The target is a bacterial NIPSNAP family protein: MLIDIRIYQCKSGMREEFFELYEKYGRGPQTRILGKPYSFVKSIEDPNEFILMWSYEDLADREAKRALMWDDPDWQEYVKHSKALGAVVSQYNKLVETV

The starting antibody Fv, with VH and VL each numbered sequentially: VH: EVQLQQSGPELVKPGASVKMSCKASGYDLTDYTMHWVKQKPGQGLEWIGYIDSDSGLIKYNEKFKGKATLTSDKSSSTAYMELSSLTSEDSAVYYCARGAPSKYWGQGTLVTVSA VL: DIVMTQSPATLSVTPGDRVSLSCRASQSISNYLHWYRQKSHESPRLLIKYANTLESGIPSRFSGSGSGSDFTLSINSVEPEDVGVYYCQNSRDTPNTFGSGTKLEIK

The two are predicted to dock like this:
């Protein structure tokens, strides 16, 4: 099983506002396409950081599902709102396999 | 409109290096992997590798490790491939293509290695 | 590496013929098999993705079938514009190997 660990940094004070926007527009289409997240957590030590983890069968599955996500009109609607809000300023990925 | 615009043809000497570009427009470079494909005159398609600008992951066909180097620049929305230690076997058209399956292809960059 | 074997190497047909092109993988690739057509002096064009899904804008005379290691591209009534070289590609594993191609010619 492949896990895509995505670490997001928000502008100061905007993490919870981003969570509200994601809950309203993003969670629906993303979970319909990618399935339930492996984990969705917020950092205790950094109030502007959160981590979203997605599981896939392998790299080929990840590429296929991400292409479906980017072609999805509901996801594109979320992307417009997310860009307008501007809460997320950077991200970092780590692709890992279960042992 | 999605487009992949590749750099112009290259005429180079054996032993030299060449770096070609693939400028993506109409989408974010991090949304899809960028693949590179070789085609010698009158021959088939040969997969070189891909770069995933989202994760930083790069995968090479073992045949091209040490020959090809894939990079990208998110700010200019451009992927690059450098070919080193050129020989006549490297004379070909080189394509960039978005993802696999590849719906969008560049127009190709012709590399001619002449003695 | 997964080897993609295409047959026949060349196929000469008359407009209106029904044709089938074969692609075999050296090991199972599930449905991670894609078909392209390349016309002279052009970049390849995606026809079929994931073994049997017709790409948007591709005529319905094209279809794909198979899974695992044995795949077929079918054209139910060949037209003169279908001349070109047809390639299959694996995307299950890297290298994402192409087959050697089938050249389709019109008599």
């Amino acid at each position: 099983m492949l896990i895509d660990i995505r670490i997001y940094q928000c502008k100061s004070g905007m993490r919870e506002e981003f969570f509200e926007l994601y809950e309203k527009y993003g969670r629906g289409p993303q979970t319909r396409i990618l399935g339930k997240p492996y984990s969705f957590v917020k950092s205790i030590e950094d109030p502007n950081e959160f981590i979203l983890m997605w599981s896939y069968e392998d790299l080929a599955d990840r590429e296929a599902k991400r292409a479906l996500m980017w072609d999805d009109p509901d996801w594109q609607e979320y992307v417009k709102h997310s860009k307008a809000l501007g809460a997320v300023v950077s991200q970092y990925n780590k692709l890992v396999e279960t042992v | 409109e999605v487009q992949l615009q590749q750099s112009g043809p290259e005429l180079v000497k054996p032993g030299a290096s060449v770096k070609m570009s693939c400028k993506a427009s109409g989408y974010d470079l991090t949304d899809y992997t960028m693949h590179w494909v070789k085609q010698k005159p009158g021959q088939g398609l040969e997969w070189i590798g891909y770069i995933d600008s989202d994760s930083g992951l790069i995968k090479y066909n073992e045949k091209f490790k040490g020959k090809a180097t894939l990079t990208s620049d998110k700010s200019s929305s451009t992927a690059y491939m450098e070919l080193s230690s050129l020989t006549s076997e490297d004379s070909a058209v080189y394509y960039c293509a978005r993802g696999a399956p590849s719906k969008y292809w560049g127009q190709g960059t012709l590399v001619t290695v002449s003695a | 590496d997964i080897v993609m074997t295409q047959s026949p190497a060349t196929l000469s047909v008359t407009p209106g013929d029904r044709v089938s092109l074969s692609c075999r993988a050296s090991q199972s690739i599930s449905n991670y098999l894609h078909w392209y057509r390349q016309k002279s002096h052009e970049s390849p064009r995606l026809l079929i993705k994931y073994a049997n899904t017709l790409e948007s804008g591709i005529p319905s005379r094209f279809s794909g079938s198979g899974s695992g290691s044995d795949f077929t591209l079918s054209i139910n009534s060949v037209e003169p514009e279908d001349v070109g070289v047809y390639y299959c590609q694996n995307s299950r594993d890297t290298p994402n190997t192409f087959g050697s191609g089938t050249k389709l010619e019109i008599k």

All structures and effects on binding described here are computed predictions, not measurements.

## Variant 1: VH L57Y

VH L57, in CDR-H2, rests against target L59 and becomes tyrosine. The predicted consequence is greatly weakened binding. The model finds no reliable placement for the binder, perhaps because a bulky ring cannot fit where two leucines meet.

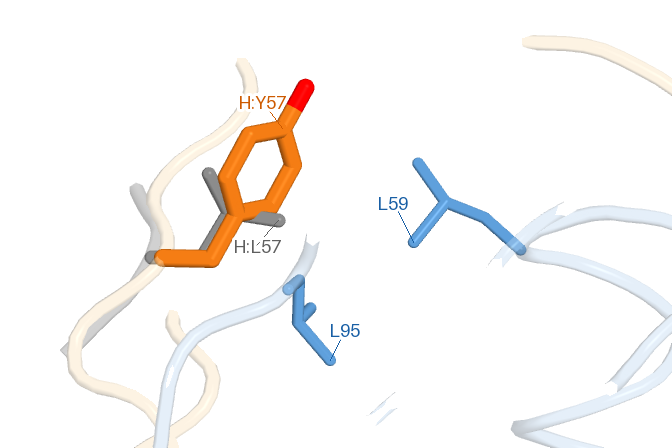
VH L57Y near target L59 and L95, with the old side chain gray, the new one orange and target residues blue. Throughout, dashed lines are the polar contacts of just the one model drawn; only those that persist from model to model count as bonds in the text.

## Variant 2: VL Y32W

VL Y32, in CDR-L1, lies against target A60. Under Y32W, the interface is expected to become much weaker. No dependable pose emerges; the larger indole may crowd the helix that carries this alanine.

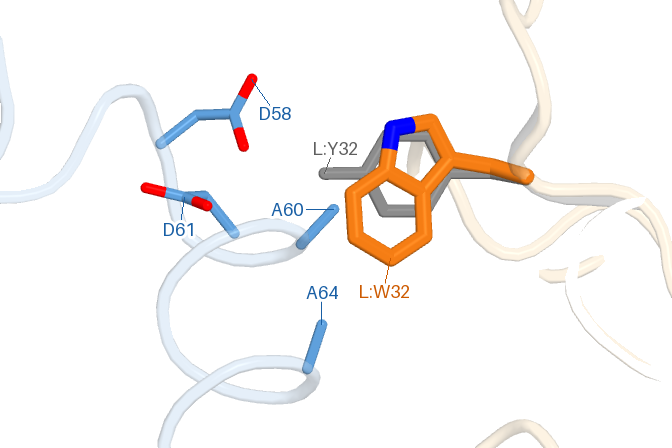
VL Y32W, laid onto the earlier pose, with target D58, A60, D61 and A64.

## Variant 3: VH Y32F, H35L, D54S; VL Y32F

VH Y32 contacts target A67 and W70 and hydrogen-bonds to D71, while VH H35 grazes E63. VH D54 forms salt bridges with target R6, R62 and R66 and hydrogen bonds with Q91 and N93, despite the nearby acid D4. VL Y32 covers target A60.

Predicted binding is far worse than the working design's, and the pose is uncertain. Losing the charge that pairs with the arginines is a plausible cause, though these substitutions cannot be separated.

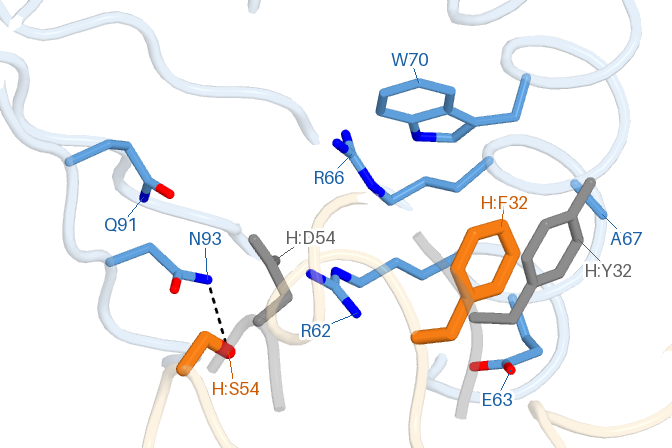
VH D54S and Y32F with target R62, E63, R66, A67, W70, Q91 and N93.

## Variant 4: VH Y50I, S55R, L57T, G99R

VH S55 and L57 sit against target L95 and L59, respectively; VH Y50 brushes L59 and VH G99 brushes E63. This variant is predicted to be a much weaker binder, with no settled pose. Long arginines in place of two small residues may not fit, and threonine offers less hydrophobic surface.

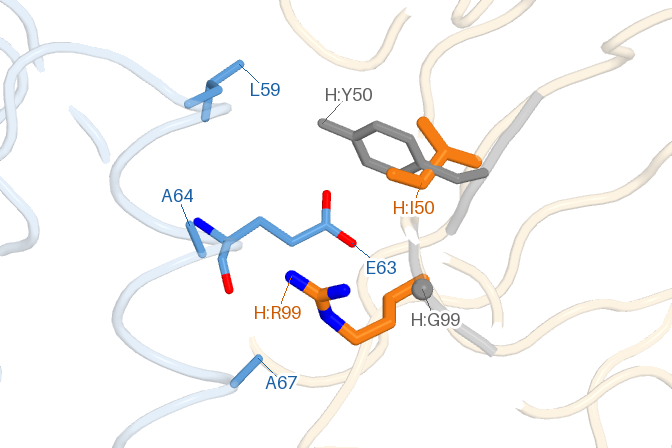
VH G99R and Y50I, laid onto the earlier pose, with target L59, E63, A64 and A67.

## Variant 5: VH D31L; VL S91D

VH D31 leans on target W70, and VL S91 just reaches A60. Computationally, the variant binds very unfavorably compared with the working design, and its placement is unreliable. Leucine should be compatible with tryptophan, so suspicion falls on the new acid facing an acidic region, but neither change is tested alone.

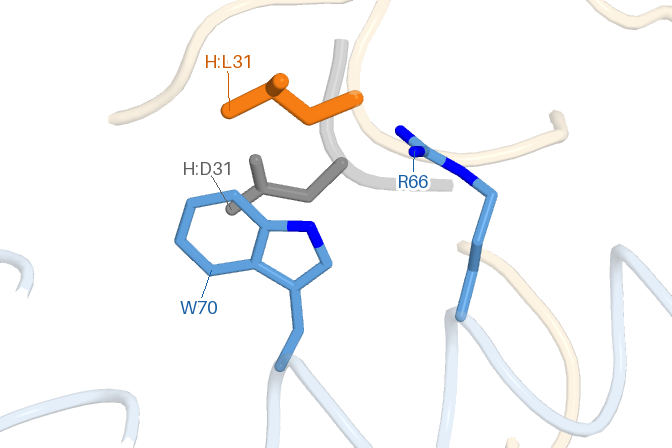
VH D31L with target R66 and W70.

## Variant 6: VH S55D

VH S55 nestles against target L95. The modelled consequence of S55D is sharply weakened binding. No trustworthy pose remains. Charge is probably costly beside this leucine, especially with VH D52 and D54 already close by.

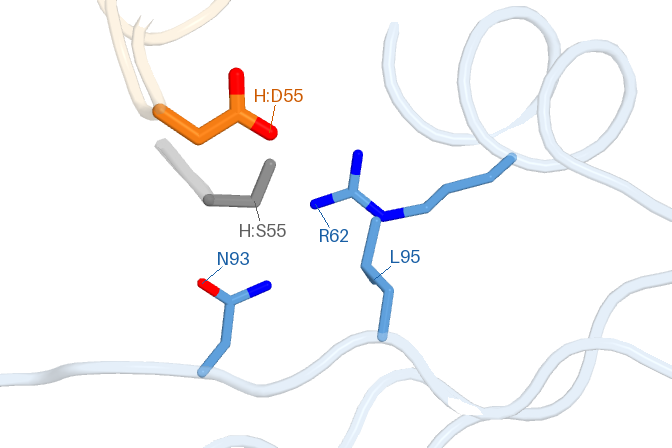
VH S55D with target R62, N93 and L95.

## Variant 7: VH T30S, D52I; VL Y32F, Y50S

VH T30 skims target R66, and VH D52 pairs with R62. VL Y32 and Y50 cover target A60 and A64. With these substitutions, the interface is expected to become far weaker.

The binder shifts. VH S30 hydrogen-bonds to target N93 and VL F32 contacts A60 and D61, but VH I52 and VL S50 make only glancing contacts, and CDR-H1 loses its packing on target A67 and W70. Giving up both a salt bridge and an aromatic contact probably contributes.

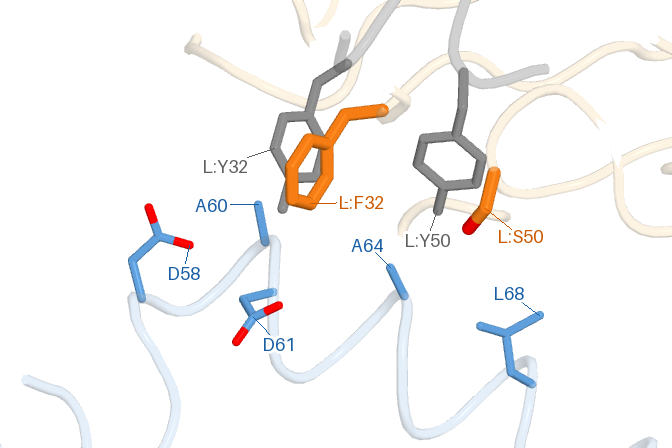
VL Y32F and Y50S with target D58, A60, D61, A64 and L68.

## Variant 8: VH D31Q

VH D31, the neighbor of target W70, becomes glutamine. Predicted binding is better, and this becomes the working design.

VH Q31 still lies on W70, while VH D54 gains packing against target R66 and loses its hydrogen bond to N93. The contacts do not clearly explain the gain; a longer, neutral amide may suit the indole better than a carboxylate.

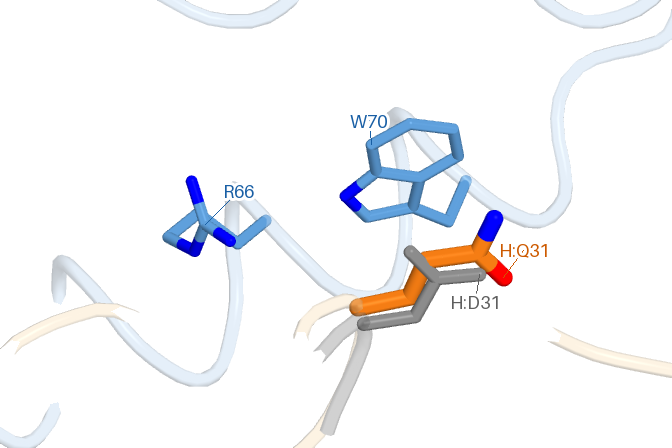
VH D31Q with target R66 and W70.

## Variant 9: VH Q31V, Y32E, D54Q, S55I

VH Q31 and Y32 hold the target helix around A67, W70 and D71, VH D54 engages the arginines, and VH S55 meets L95. Set against the working design, this is a far weaker predicted binder, lacking a credible pose. Likely liabilities include an acid near target D71 and, again, no charge at VH 54.

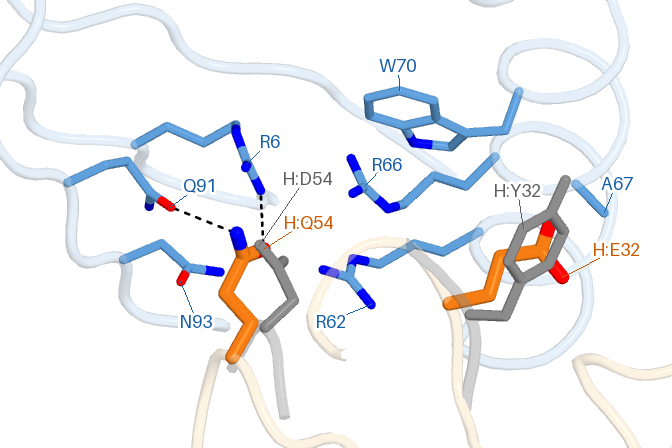
VH D54Q and Y32E with target R6, R62, R66, A67, W70, Q91 and N93.

## Variant 10: VH L57N

VH L57 makes a hydrophobic contact with target L59. With asparagine there, the binder compares unfavorably in the predictions. VH N57 hardly reaches L59, and VH D54 stops packing against target R66. Taken with L57Y, this suggests that the site needs both the size and the nonpolar character of leucine.

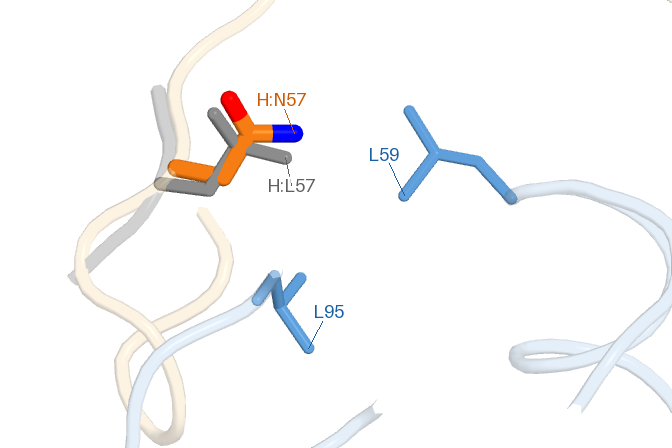
VH L57N with target L59 and L95.

## Variant 11: VL S30R, R92K

VL S30 has no lasting target contact, and VL R92 forms a salt bridge with target D58. The predicted consequence is strengthened binding, and both substitutions join the working design.

VL K92 keeps that bridge and VL R30 adds one to target E57. VH D54 regains hydrogen bonds to target Q91 and N93. Pairing both acids of the target loop is the likely benefit, though neither substitution is isolated.

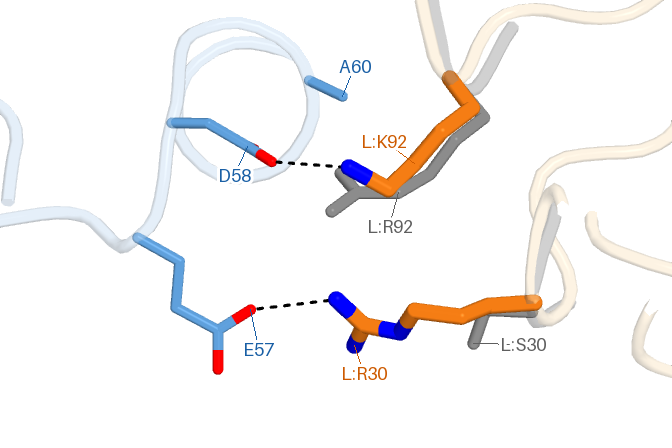
VL R92K and S30R with target E57, D58 and A60.

## Variant 12: VH Y50R, D54E

VH Y50 lightly touches target L59, while VH D54 sits among the arginines and bonds to Q91 and N93. Under this pair, the interface is expected to become weaker.

VH E54 retains the salt bridges but not the hydrogen bonds, and VH R50 only grazes target L59 and E63. VH T30 loses a backbone hydrogen bond to target R66, and VH T33 its packing on E63. Glutamate may be too long, although the arginine could also be responsible.

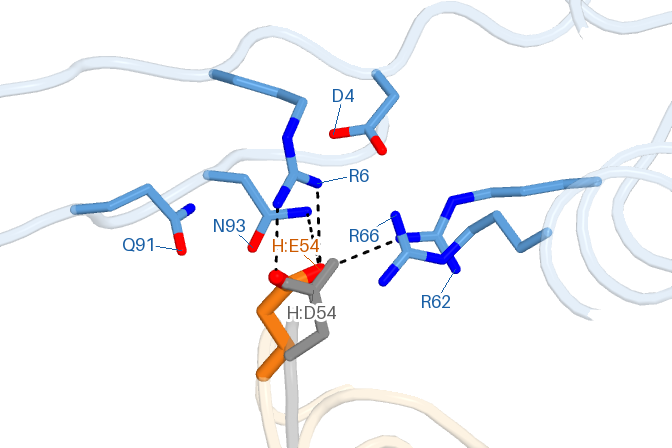
VH D54E with target D4, R6, R62, R66, Q91 and N93.

## Variant 13: VL N52T, T53K, D93E, N96H

None of the original residues, in CDR-L2 and CDR-L3, touches the target consistently. Predicted binding is about equivalent, so the working design stands. Only VL H96 reaches the target, brushing E63, which probably explains why so little changes.

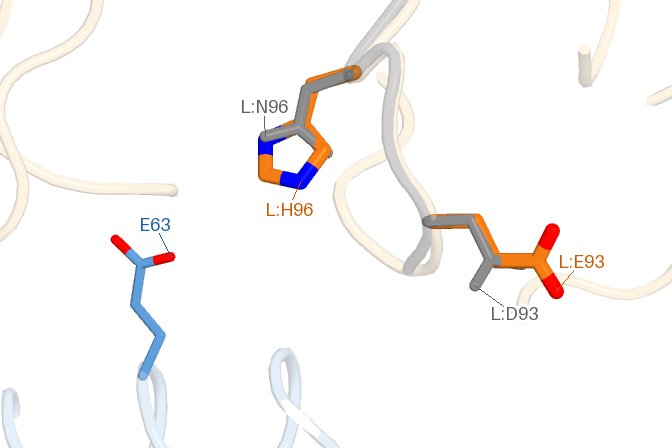
VL N96H and D93E with target E63.

## Variant 14: VH A100P, P101G; VL D93E, N96H

VH A100, in CDR-H3, makes a backbone hydrogen bond to target E63; the other residues have no persistent contact. This variant is a stronger predicted binder, and all four substitutions enter the working design.

VH P100 trades the hydrogen bond for packing against target E63 and A67, and VL H96 again grazes E63. Since the VL changes appeared in the neutral variant 13, the CDR-H3 pair is the likelier source. Proline may fill space along the helix while glycine lets the loop adjust.

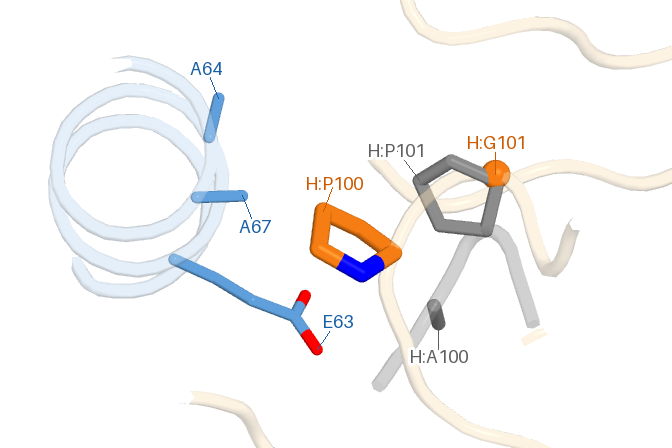
VH A100P and P101G with target E63, A64 and A67.

## Variant 15: VL Y32V, H96F

VL Y32 covers target A60, and VL H96 lies at the edge of E63. Computationally, the variant binds much less favorably than the working design.

VL V32 scarcely meets A60 and VL F96 loses contact; a new salt bridge from VL R30 to target D58 does not compensate. Valine may be too short here, just as tryptophan may be too large, though H96F could contribute.

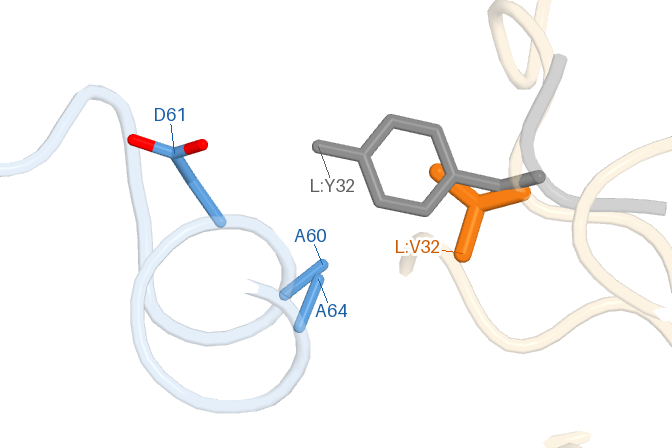
VL Y32V with target A60, D61 and A64.

## Variant 16: VH S102M

VH S102, in CDR-H3, makes no regular target contact. The predicted consequence of S102M is essentially preserved binding, and it is not adopted. Methionine also stays clear of the target. VH D54 loses its hydrogen bonds to target N93, suggesting that these matter little.

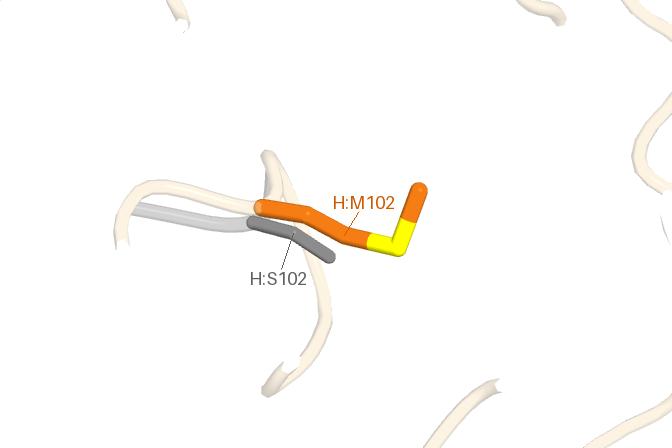
VH S102M, with no target residue close enough to be drawn.

## Variant 17: VH Y32W, Y50R

VH Y32 rests on target A67 and W70 and bonds to D71; VH Y50 skirts L59 and E63. With these substitutions, the interface is expected to become weaker.

VH W32 keeps the packing but loses the D71 bond, while VH R50 gains a salt bridge to target E63. The missing hydroxyl may outweigh that gain, or arginine may fit poorly, as it also appears in variant 12.

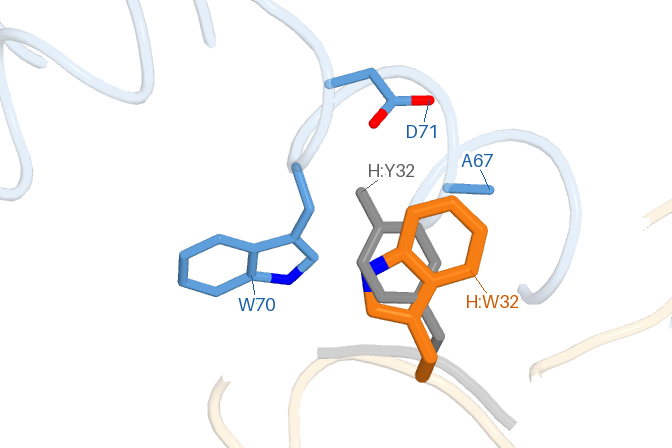
VH Y32W with target A67, W70 and D71.

## Variant 18: VH Q31R, Y32P, Y50Q; VL R30V

VH Q31 and Y32 contact target W70, with Y32 also engaging A67 and D71. VH Y50 brushes target L59 and E63, and VL R30 pairs with E57. Predicted binding is worse than the working design's.

VH R31 and P32 maintain the packing, and VH Y27 now meets target Q76. However, the D71 and E57 interactions disappear, as do hydrogen bonds from VH T30 and T33 to target R66 and E63. These polar losses probably add up.

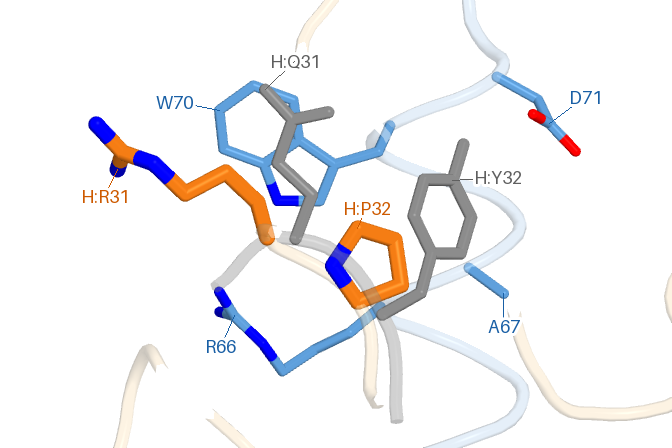
VH Y32P and Q31R with target R66, A67, W70 and D71.

## What this target wants

The best design is variant 14, carrying VH D31Q, A100P and P101G with VL S30R, R92K, D93E and N96H. Its interface is confidently modelled, and its predicted binding is far better than at the start: VH: EVQLQQSGPELVKPGASVKMSCKASGYDLTQYTMHWVKQKPGQGLEWIGYIDSDSGLIKYNEKFKGKATLTSDKSSSTAYMELSSLTSEDSAVYYCARGPGSKYWGQGTLVTVSA VL: DIVMTQSPATLSVTPGDRVSLSCRASQSIRNYLHWYRQKSHESPRLLIKYANTLESGIPSRFSGSGSGSDFTLSINSVEPEDVGVYYCQNSKETPHTFGSGTKLEIK

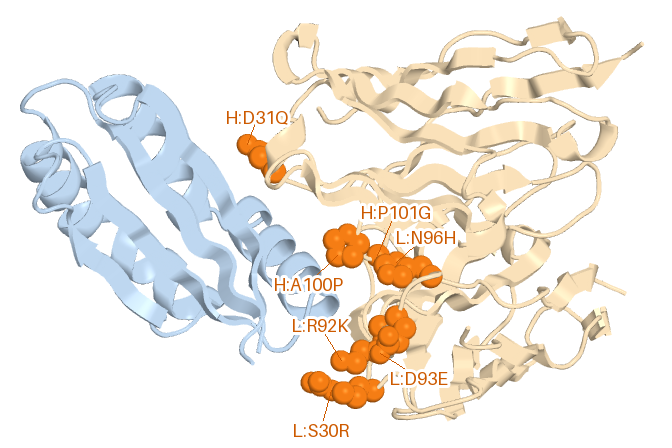
The final complex, with the target pale blue, the binder pale orange and side chains differing from the start as orange spheres.

The predictions favor matching two oppositely charged patches. Aspartates at VH 52 and 54 meet the target's R6, R62 and R66 cluster, while basic residues at VL 30 and 92 meet target E57 and D58.

Along the target helix, they favor close fit: leucine at VH 57 for L59, tyrosines at VL 32 and 50 over A60 and A64, and proline at VH 100, followed by glycine, against E63 and A67. VH T33 and H35 hydrogen-bond to target E63. Neutral glutamine at VH 31 suits target W70, and tyrosine at VH 32 combines packing with a bond to D71. Small, uncharged serine at VH 55 suits target L95.

The clearest things to avoid, each tested alone, are tyrosine or asparagine at VH 57, aspartate at VH 55 and tryptophan at VL 32. Every variant replacing VH Y32, Y50, D52 or D54 also fares worse in the predictions, though always alongside other substitutions.